# Reading side-chain substitutions at an antibody interface with viral protein 029R

A protein surface that mixes charged side chains, aromatic rings and exposed loop backbone is a demanding one to bind. Every polar group that a binder buries gives up its water and needs a new partner, while nonpolar groups need a close fit. Here that surface belongs to uncharacterized protein 029R of Invertebrate iridescent virus 6, and the binder is an antibody Fv.

Target sequence, possibly one domain of the protein: MVERLGIAVEDRSPKLRKQAIRERFVLFKKNTERVEKYEYYAIRGQSIYINGRLSKLQSERYPKMIILLDIFCQPNPRNLFLRFKERIDGKSEWENNFTYAGNNIGCTKEMESDMIRIFNELDDEKRDV

Starting heavy and light chains: VH: QVQLVQSGAEVKKPGASVKVSCKASGYTLTTHFMNWVRQAPRQGLEWMGMIRRGSDAARYAQKFKDRVTMTRDTSTSTVYMELSSLRSEDTAVYYCARDLDGTRRGEDNYWGQGTLVTVSS VL: DIVMTQTPLSLSVTPGQPASISCRSSESLEDSDLDNLFYWYLHKPGQPPQLLIYLESDRFSGVPDRFSGSGSGTDFTLKISRVEAEDVGVYYCMQDSDTQDTFGGGTKVEIK

Backbone model:
Amino acid sequence: MVERLGIAVEDRSPKLRKQAIRERFVLFKKNTERVEKYEYYAIRGQSIYINGRLSKLQSERYPKMIILLDIFCQPNPRNLFLRFKERIDGKSEWENNFTYAGNNIGCTKEMESDMIRIFNELDDEKRDV
Amino acid sequence: QVQLVQSGAEVKKPGASVKVSCKASGYTLTTHFMNWVRQAPRQGLEWMGMIRRGSDAARYAQKFKDRVTMTRDTSTSTVYMELSSLRSEDTAVYYCARDLDGTRRGEDNYWGQGTLVTVSS
Amino acid sequence: DIVMTQTPLSLSVTPGQPASISCRSSESLEDSDLDNLFYWYLHKPGQPPQLLIYLESDRFSGVPDRFSGSGSGTDFTLKISRVEAEDVGVYYCMQDSDTQDTFGGGTKVEIK
């Protein structure tokens, strides 16, 4: 997918051109009827691994799960969820509205659209290492 | 800085109800779950339930679900736990505790000072 | 409901010696393919409980490195490499599921 142009892309992102494989990131809402501490979960990795995990979670635990993001991330040595936490940290309007435990994410319903927007903005930003 | 200040000790008769308050300061009350935990004399810690962030929905431990109600008043930044049909085995210290998770891992250990409830005839 | 069983119920330890506390869950904490939300607390009389370990193995701020947590599935362990007088109290494991928090029965640690 990233391999559409074979021109001087290596000058800007040589590993991107040669590898062509990008990590998949999925954010889903558990969407249960009971009170949950963490309404959302983030999974990253290879597509086969993620497909297996999502299928099992949906059939066994979260039959009404909603996929909020399912993207192939731009290459970056720091993963998307780590960058999300860093973006939120220290910003008073966000800092106390998100909670985490491992890959679980908790936030109020009002913050869901902001969470999605921030993840998309982070993946669209120019990568610095 | 986050503080949880609980209401004072209470003495109740069997069959009565008690309502313990937990006033929060230093953060927005609705951003975190609030837990209630008790400890009876010579017993361990016992989770009673929690009230959800962002709404008044609550989840109660099965043992207490028929007798406990947890509520929140955002205008006073106060959470309440009410336990009805009291018996002598409900004599305990009752704690509110903000849920552990958050963006500041080193500061997410906030408990109220505890409220002694004594149930005696 | 998940039941957390701690062993032993009490420990009497010579200062400077190691101690180990076990906690067993009635259900695997990994059955959901989600993270291990497992914690250790120290409770001293007259004080609220103090968090020692969160997320199974991470030490809370200010907790000495003589404390370490480990485990997976149904079995979790807190180790104190060298017990000191200030470590006296009752230790509790706690599991945080999406639906409830469950404490173990406690392990009293004393200096002999």

Nothing here is assayed: the structures and the effects on binding are all model predictions. Residues are numbered sequentially along each chain, not by an antibody scheme. Each mutant is compared with the parent, meaning the best design so far.

## 1. Heavy F33Y/R59D and light L34K

Together, these substitutions are expected to weaken binding. They add a hydroxyl in CDR-H1, reverse a charge in CDR-H2 and put a cation in place of a nonpolar CDR-L1 side chain. Neither design can be placed reliably on the target, so contacts cannot explain the loss. The starting design remains the parent.

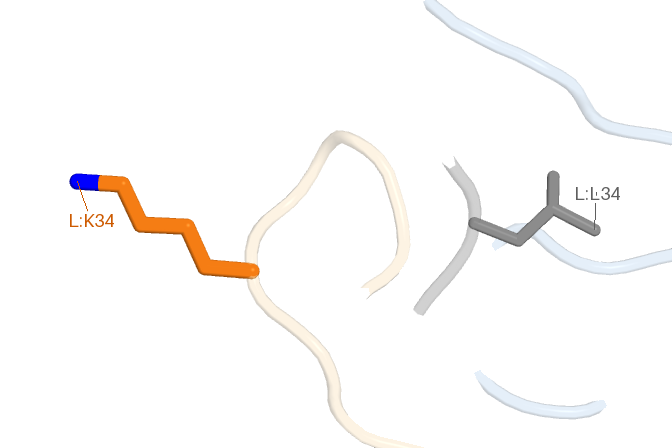
Light L34K, with the old binder overlaid on the new pose, the old side chain gray and the new one orange; target residues, blue in close-ups, are too distant to appear. Dashes in these pictures mark polar contacts in a single prediction; only those that persist from model to model count as bonds in the text.

## 2. Heavy A57G

Heavy A57G leaves predicted binding about level with the parent. Removing this CDR-H2 methyl group allows more backbone freedom, but the binding mode stays uncertain and the substitution is dropped.

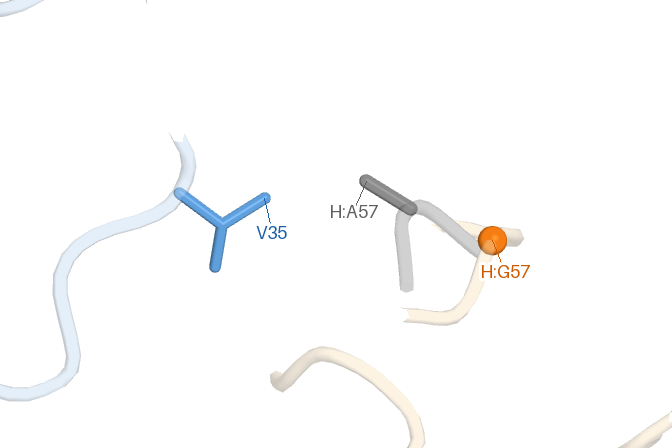
Heavy A57G beside target Val35.

## 3. Light D101Q

Of the parent and the light D101Q mutant, the better predicted binder is the parent. A CDR-L3 carboxylate becomes a longer, neutral amide. The charge may matter, though there is no dependable pose to confirm it.

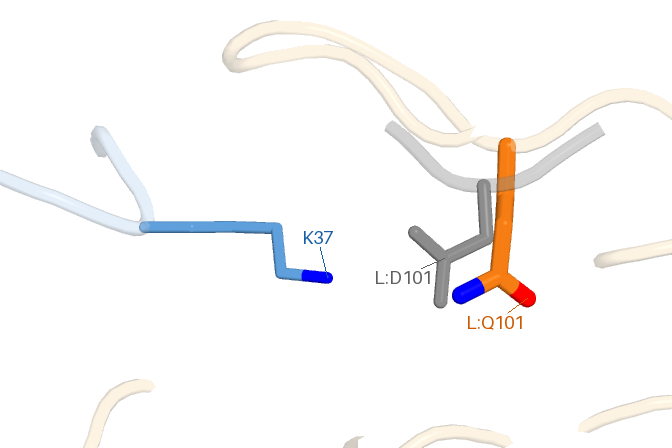
Light D101Q with target Lys37.

## 4. Light D33Y/D96E/D101Y

For light D33Y/D96E/D101Y, the prediction is reduced binding. Aspartates in CDR-L1 and CDR-L3 become aromatic, and another in CDR-L3 lengthens. With the pose still unsettled and the substitutions combined, none can be singled out. All are discarded.

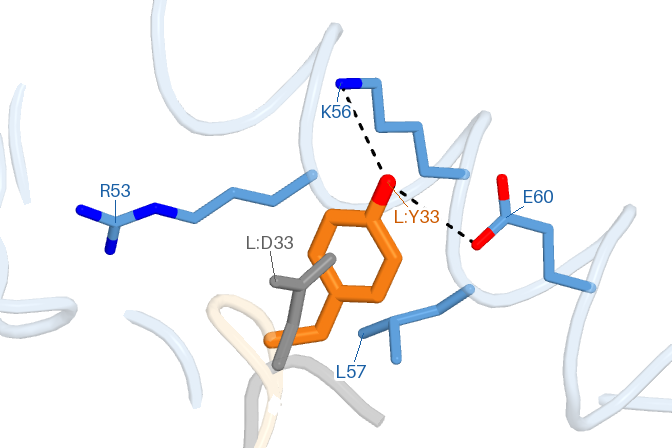
Light D33Y with target Arg53, Lys56, Leu57 and Glu60.

## 5. Heavy G102T and light D33F/D98E

The model estimates that this combination boosts binding, and a credible pose emerges. In CDR-L3, light Glu98 forms salt bridges with target Lys30 and Arg61, hydrogen-bonds to target Tyr62 and pairs backbones with target Lys37, despite lying near the like-charged target Glu36. Light Phe33 only grazes target Arg61, as heavy Thr102 in CDR-H3 does target Tyr100.

Glutamate's extra reach is a plausible contributor, but no mutant isolates it. All three substitutions enter the new parent.

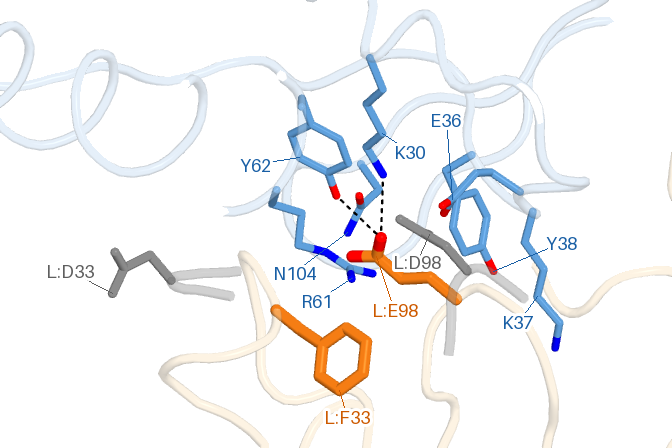
Light D98E/D33F with target Lys30, Glu36, Lys37, Tyr38, Arg61, Tyr62 and Asn104.

## 6. Heavy R53I

With heavy R53I, the antibody may well bind far more avidly, the model predicts. In CDR-H2, heavy Arg53 makes a salt bridge with target Glu39, hydrogen-bonds to the target Lys37 backbone and lies against target Gly106, Cys107 and Thr108. Isoleucine makes no lasting target contact.

Elsewhere, heavy Asn35 gains a hydrogen bond to target Lys37 and heavy Ala57 replaces heavy Arg52 against target Val35, while light Glu98 loses target Lys30. Removing a bulky cation perhaps lets the loop settle better, though the contacts do not fully explain so large a gain. This mutant becomes the parent.

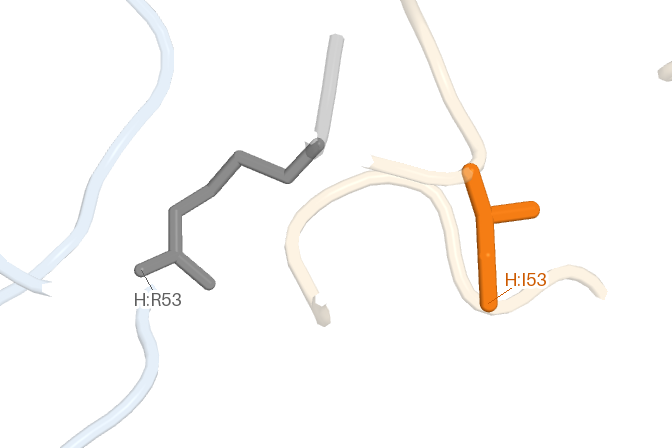
Heavy R53I, with the old binder overlaid on the new pose and no target residue near enough to draw.

## 7. Heavy T102Q

Heavy T102Q is expected to improve binding. Both residues use their backbone to hydrogen-bond with target Lys85 and Tyr100, and their side chain to reach the backbone of target Gly102. Glutamine trades threonine's side-chain bond to the target Tyr100 backbone for packing against that residue. Its length probably adds contact surface while keeping a polar tip, and it is carried forward.

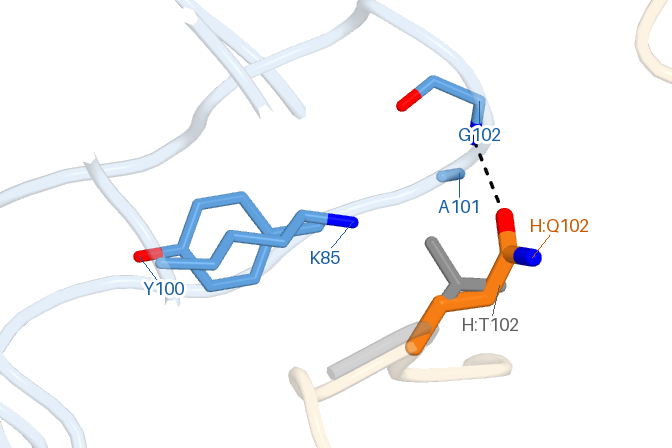
Heavy T102Q with target Lys85, Tyr100, Ala101 and Gly102.

## 8. Light S32L

Light S32L keeps predicted binding roughly flat against the parent. In CDR-L1, a hydrogen bond to target Arg53 gives way to packing against target Lys56. Light Asp31 gains a salt bridge with target Arg61, while light Asp35 loses a hydrogen bond to target Tyr41. The exchanges seem to cancel, and serine stays.

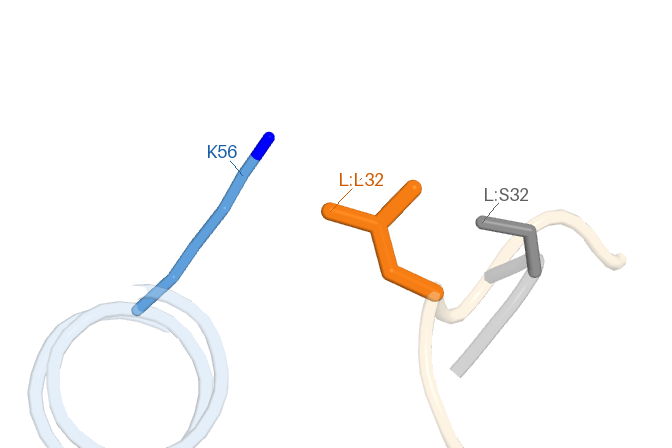
Light S32L with target Lys56, the old binder overlaid on the new pose.

## 9. Heavy D101H

Between the parent and heavy D101H, the model favors the parent. In CDR-H3, heavy Asp101 rests against target Thr99 and hydrogen-bonds to the target Tyr100 backbone. Histidine merely packs against that tyrosine, and neighboring heavy Leu100 and Gln102 lose their backbone bonds to target Tyr38, Lys85 and Tyr100. The small carboxylate appears to hold this stretch in register.

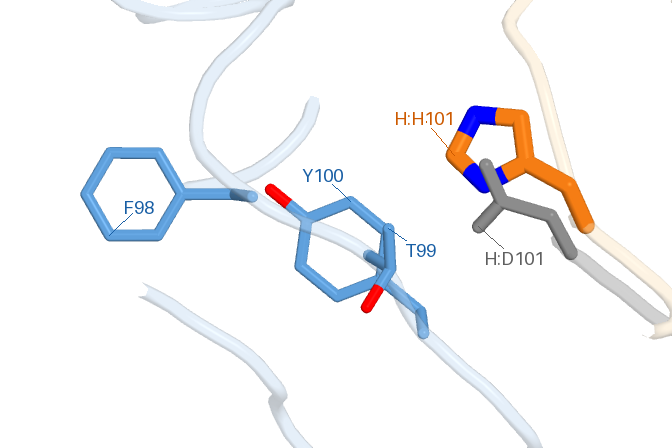
Heavy D101H with target Phe98, Thr99 and Tyr100.

## 10. Heavy A57G/A58T/D101F

For heavy A57G/A58T/D101F, the prediction is greatly reduced binding. Heavy Gly57 loses alanine's packing against target Val35, which heavy position 58 only brushes before and after. Heavy Phe101 still touches target Thr99, but its ring cannot replace the hydrogen bond to the target Tyr100 backbone.

Heavy Leu100 again loses its bond to target Tyr38. That echo of mutant 9 casts suspicion on removing the aspartate, without isolating it. The parent stands.

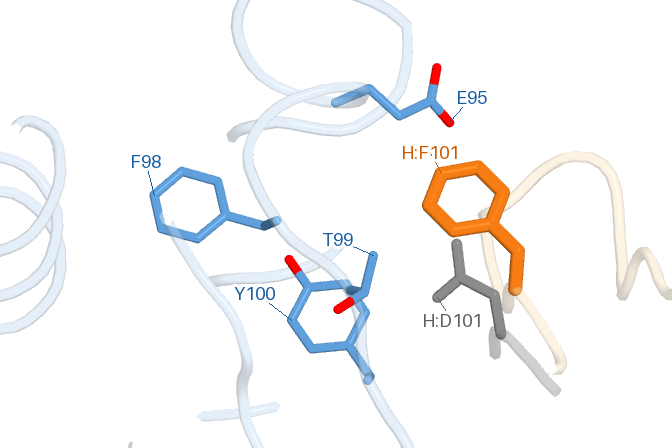
Heavy D101F with target Glu95, Phe98, Thr99 and Tyr100.

## 11. Heavy R52H

The model estimates that heavy R52H slightly diminishes binding. Arginine forms a salt bridge from CDR-H2 to target Glu39, whereas the shorter, mostly neutral histidine just skims target Thr108. New contacts from heavy Thr28 and Thr31 to target Asn96 may soften the loss. Arginine is retained.

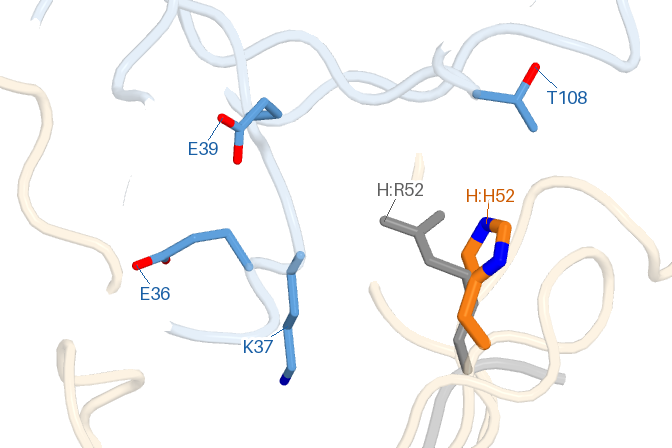
Heavy R52H with target Glu36, Lys37, Glu39 and Thr108.

## 12. Heavy G54D and light D31E/F33E

With these substitutions, the antibody is predicted to bind much as before. In the parent, light Phe33 now lies against target Ile43, Arg53 and Leu57. Light Glu33 gives up the isoleucine but adds a salt bridge to that arginine, and light Glu31 pairs with target Arg61. Heavy Asp54 scarcely reaches target Thr108.

Charge pairing may offset lost nonpolar contact along this basic helix. The parent is unchanged.

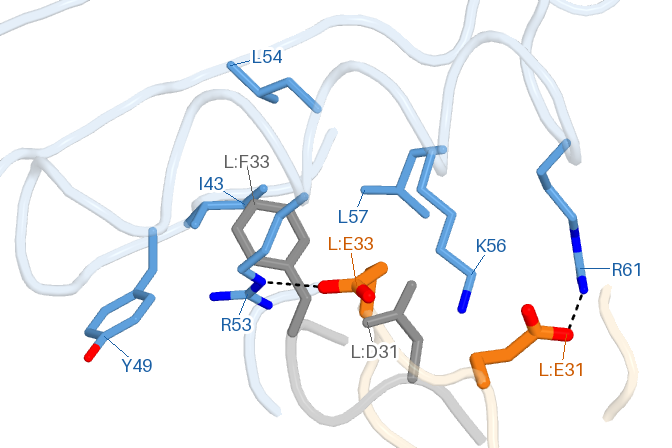
Light F33E/D31E with target residues including Ile43, Arg53, Lys56, Leu57 and Arg61.

## 13. Heavy Q102R

Heavy Q102R is expected to weaken binding. Arginine finds a salt bridge with target Asp89 but abandons glutamine's hydrogen bonds to target Lys85, Tyr100 and Gly102. Heavy Leu100 also loses its bond to target Tyr38. The ion pair apparently cannot repay that network, so glutamine stays.

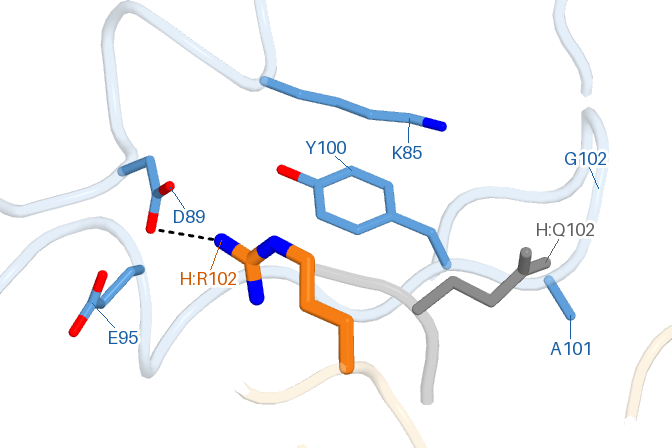
Heavy Q102R with target Lys85, Asp89, Glu95, Tyr100, Ala101 and Gly102.

## 14. Heavy A57L

Heavy A57L puts computed binding about even with the parent. Alanine and leucine both rest against target Val35, suggesting that a methyl group already collects what this contact offers. Leucine is not adopted.

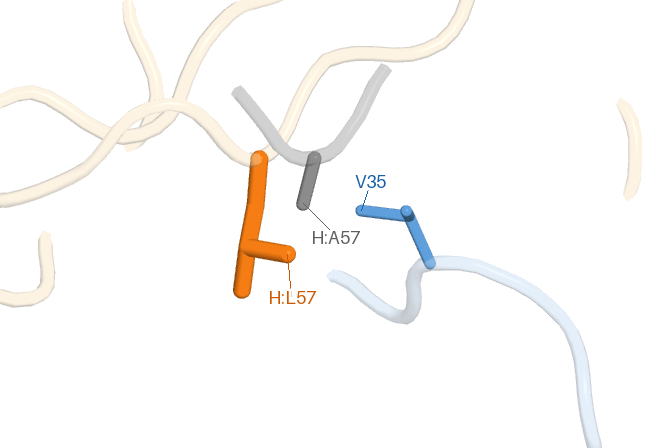
Heavy A57L beside target Val35.

## 15. Heavy R105W

Of the parent and heavy R105W, neither is clearly the better predicted binder. In CDR-H3, a salt bridge with target Asp89 becomes a hydrogen bond and packing with the same residue. The indole seems a roughly equal substitute, and the parent is kept.

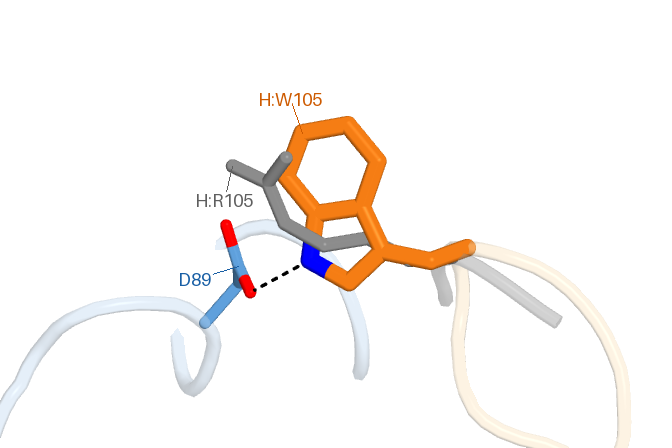
Heavy R105W with target Asp89.

## What the target wants from a binder

The best design is mutant 7, predicted to bind far better than the start. Relative to that start, it carries heavy R53I/G102Q and light D33F/D98E.

Final sequences: VH: QVQLVQSGAEVKKPGASVKVSCKASGYTLTTHFMNWVRQAPRQGLEWMGMIRIGSDAARYAQKFKDRVTMTRDTSTSTVYMELSSLRSEDTAVYYCARDLDQTRRGEDNYWGQGTLVTVSS VL: DIVMTQTPLSLSVTPGQPASISCRSSESLEDSFLDNLFYWYLHKPGQPPQLLIYLESDRFSGVPDRFSGSGSGTDFTLKISRVEAEDVGVYYCMQDSETQDTFGGGTKVEIK

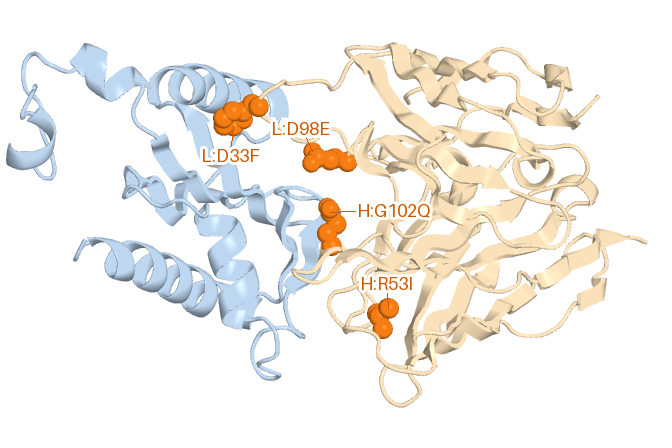
The final complex, with the target pale blue, the binder pale orange and side chains that differ from the start as orange spheres.

The predictions favor a CDR-H3 that hydrogen-bonds to the target backbone around Tyr100 and Gly102, with aspartate at heavy 101 and glutamine at heavy 102. They also strongly prefer isoleucine to arginine at heavy 53, even without a direct contact.

Around this core, the modelled interface matches charges locally. Heavy Asp99, light Asp96 and light Asp101 surround target Lys37, and light Glu98 reaches target Arg34 and Arg61. Heavy Arg52, Arg104 and Arg105 meet target Glu39, Glu86 and Asp89, respectively. Nonpolar packing comes from heavy Phe33 near target Val35 and from light Phe33 and Leu34 near target Leu57.

The predictions disfavor rings at heavy 101, arginine at heavy 102, neutralizing light Asp101 and, mildly, histidine at heavy 52. Larger nonpolar side chains at light 32, heavy 57 or heavy 105 are tolerated but bring no clear predicted gain.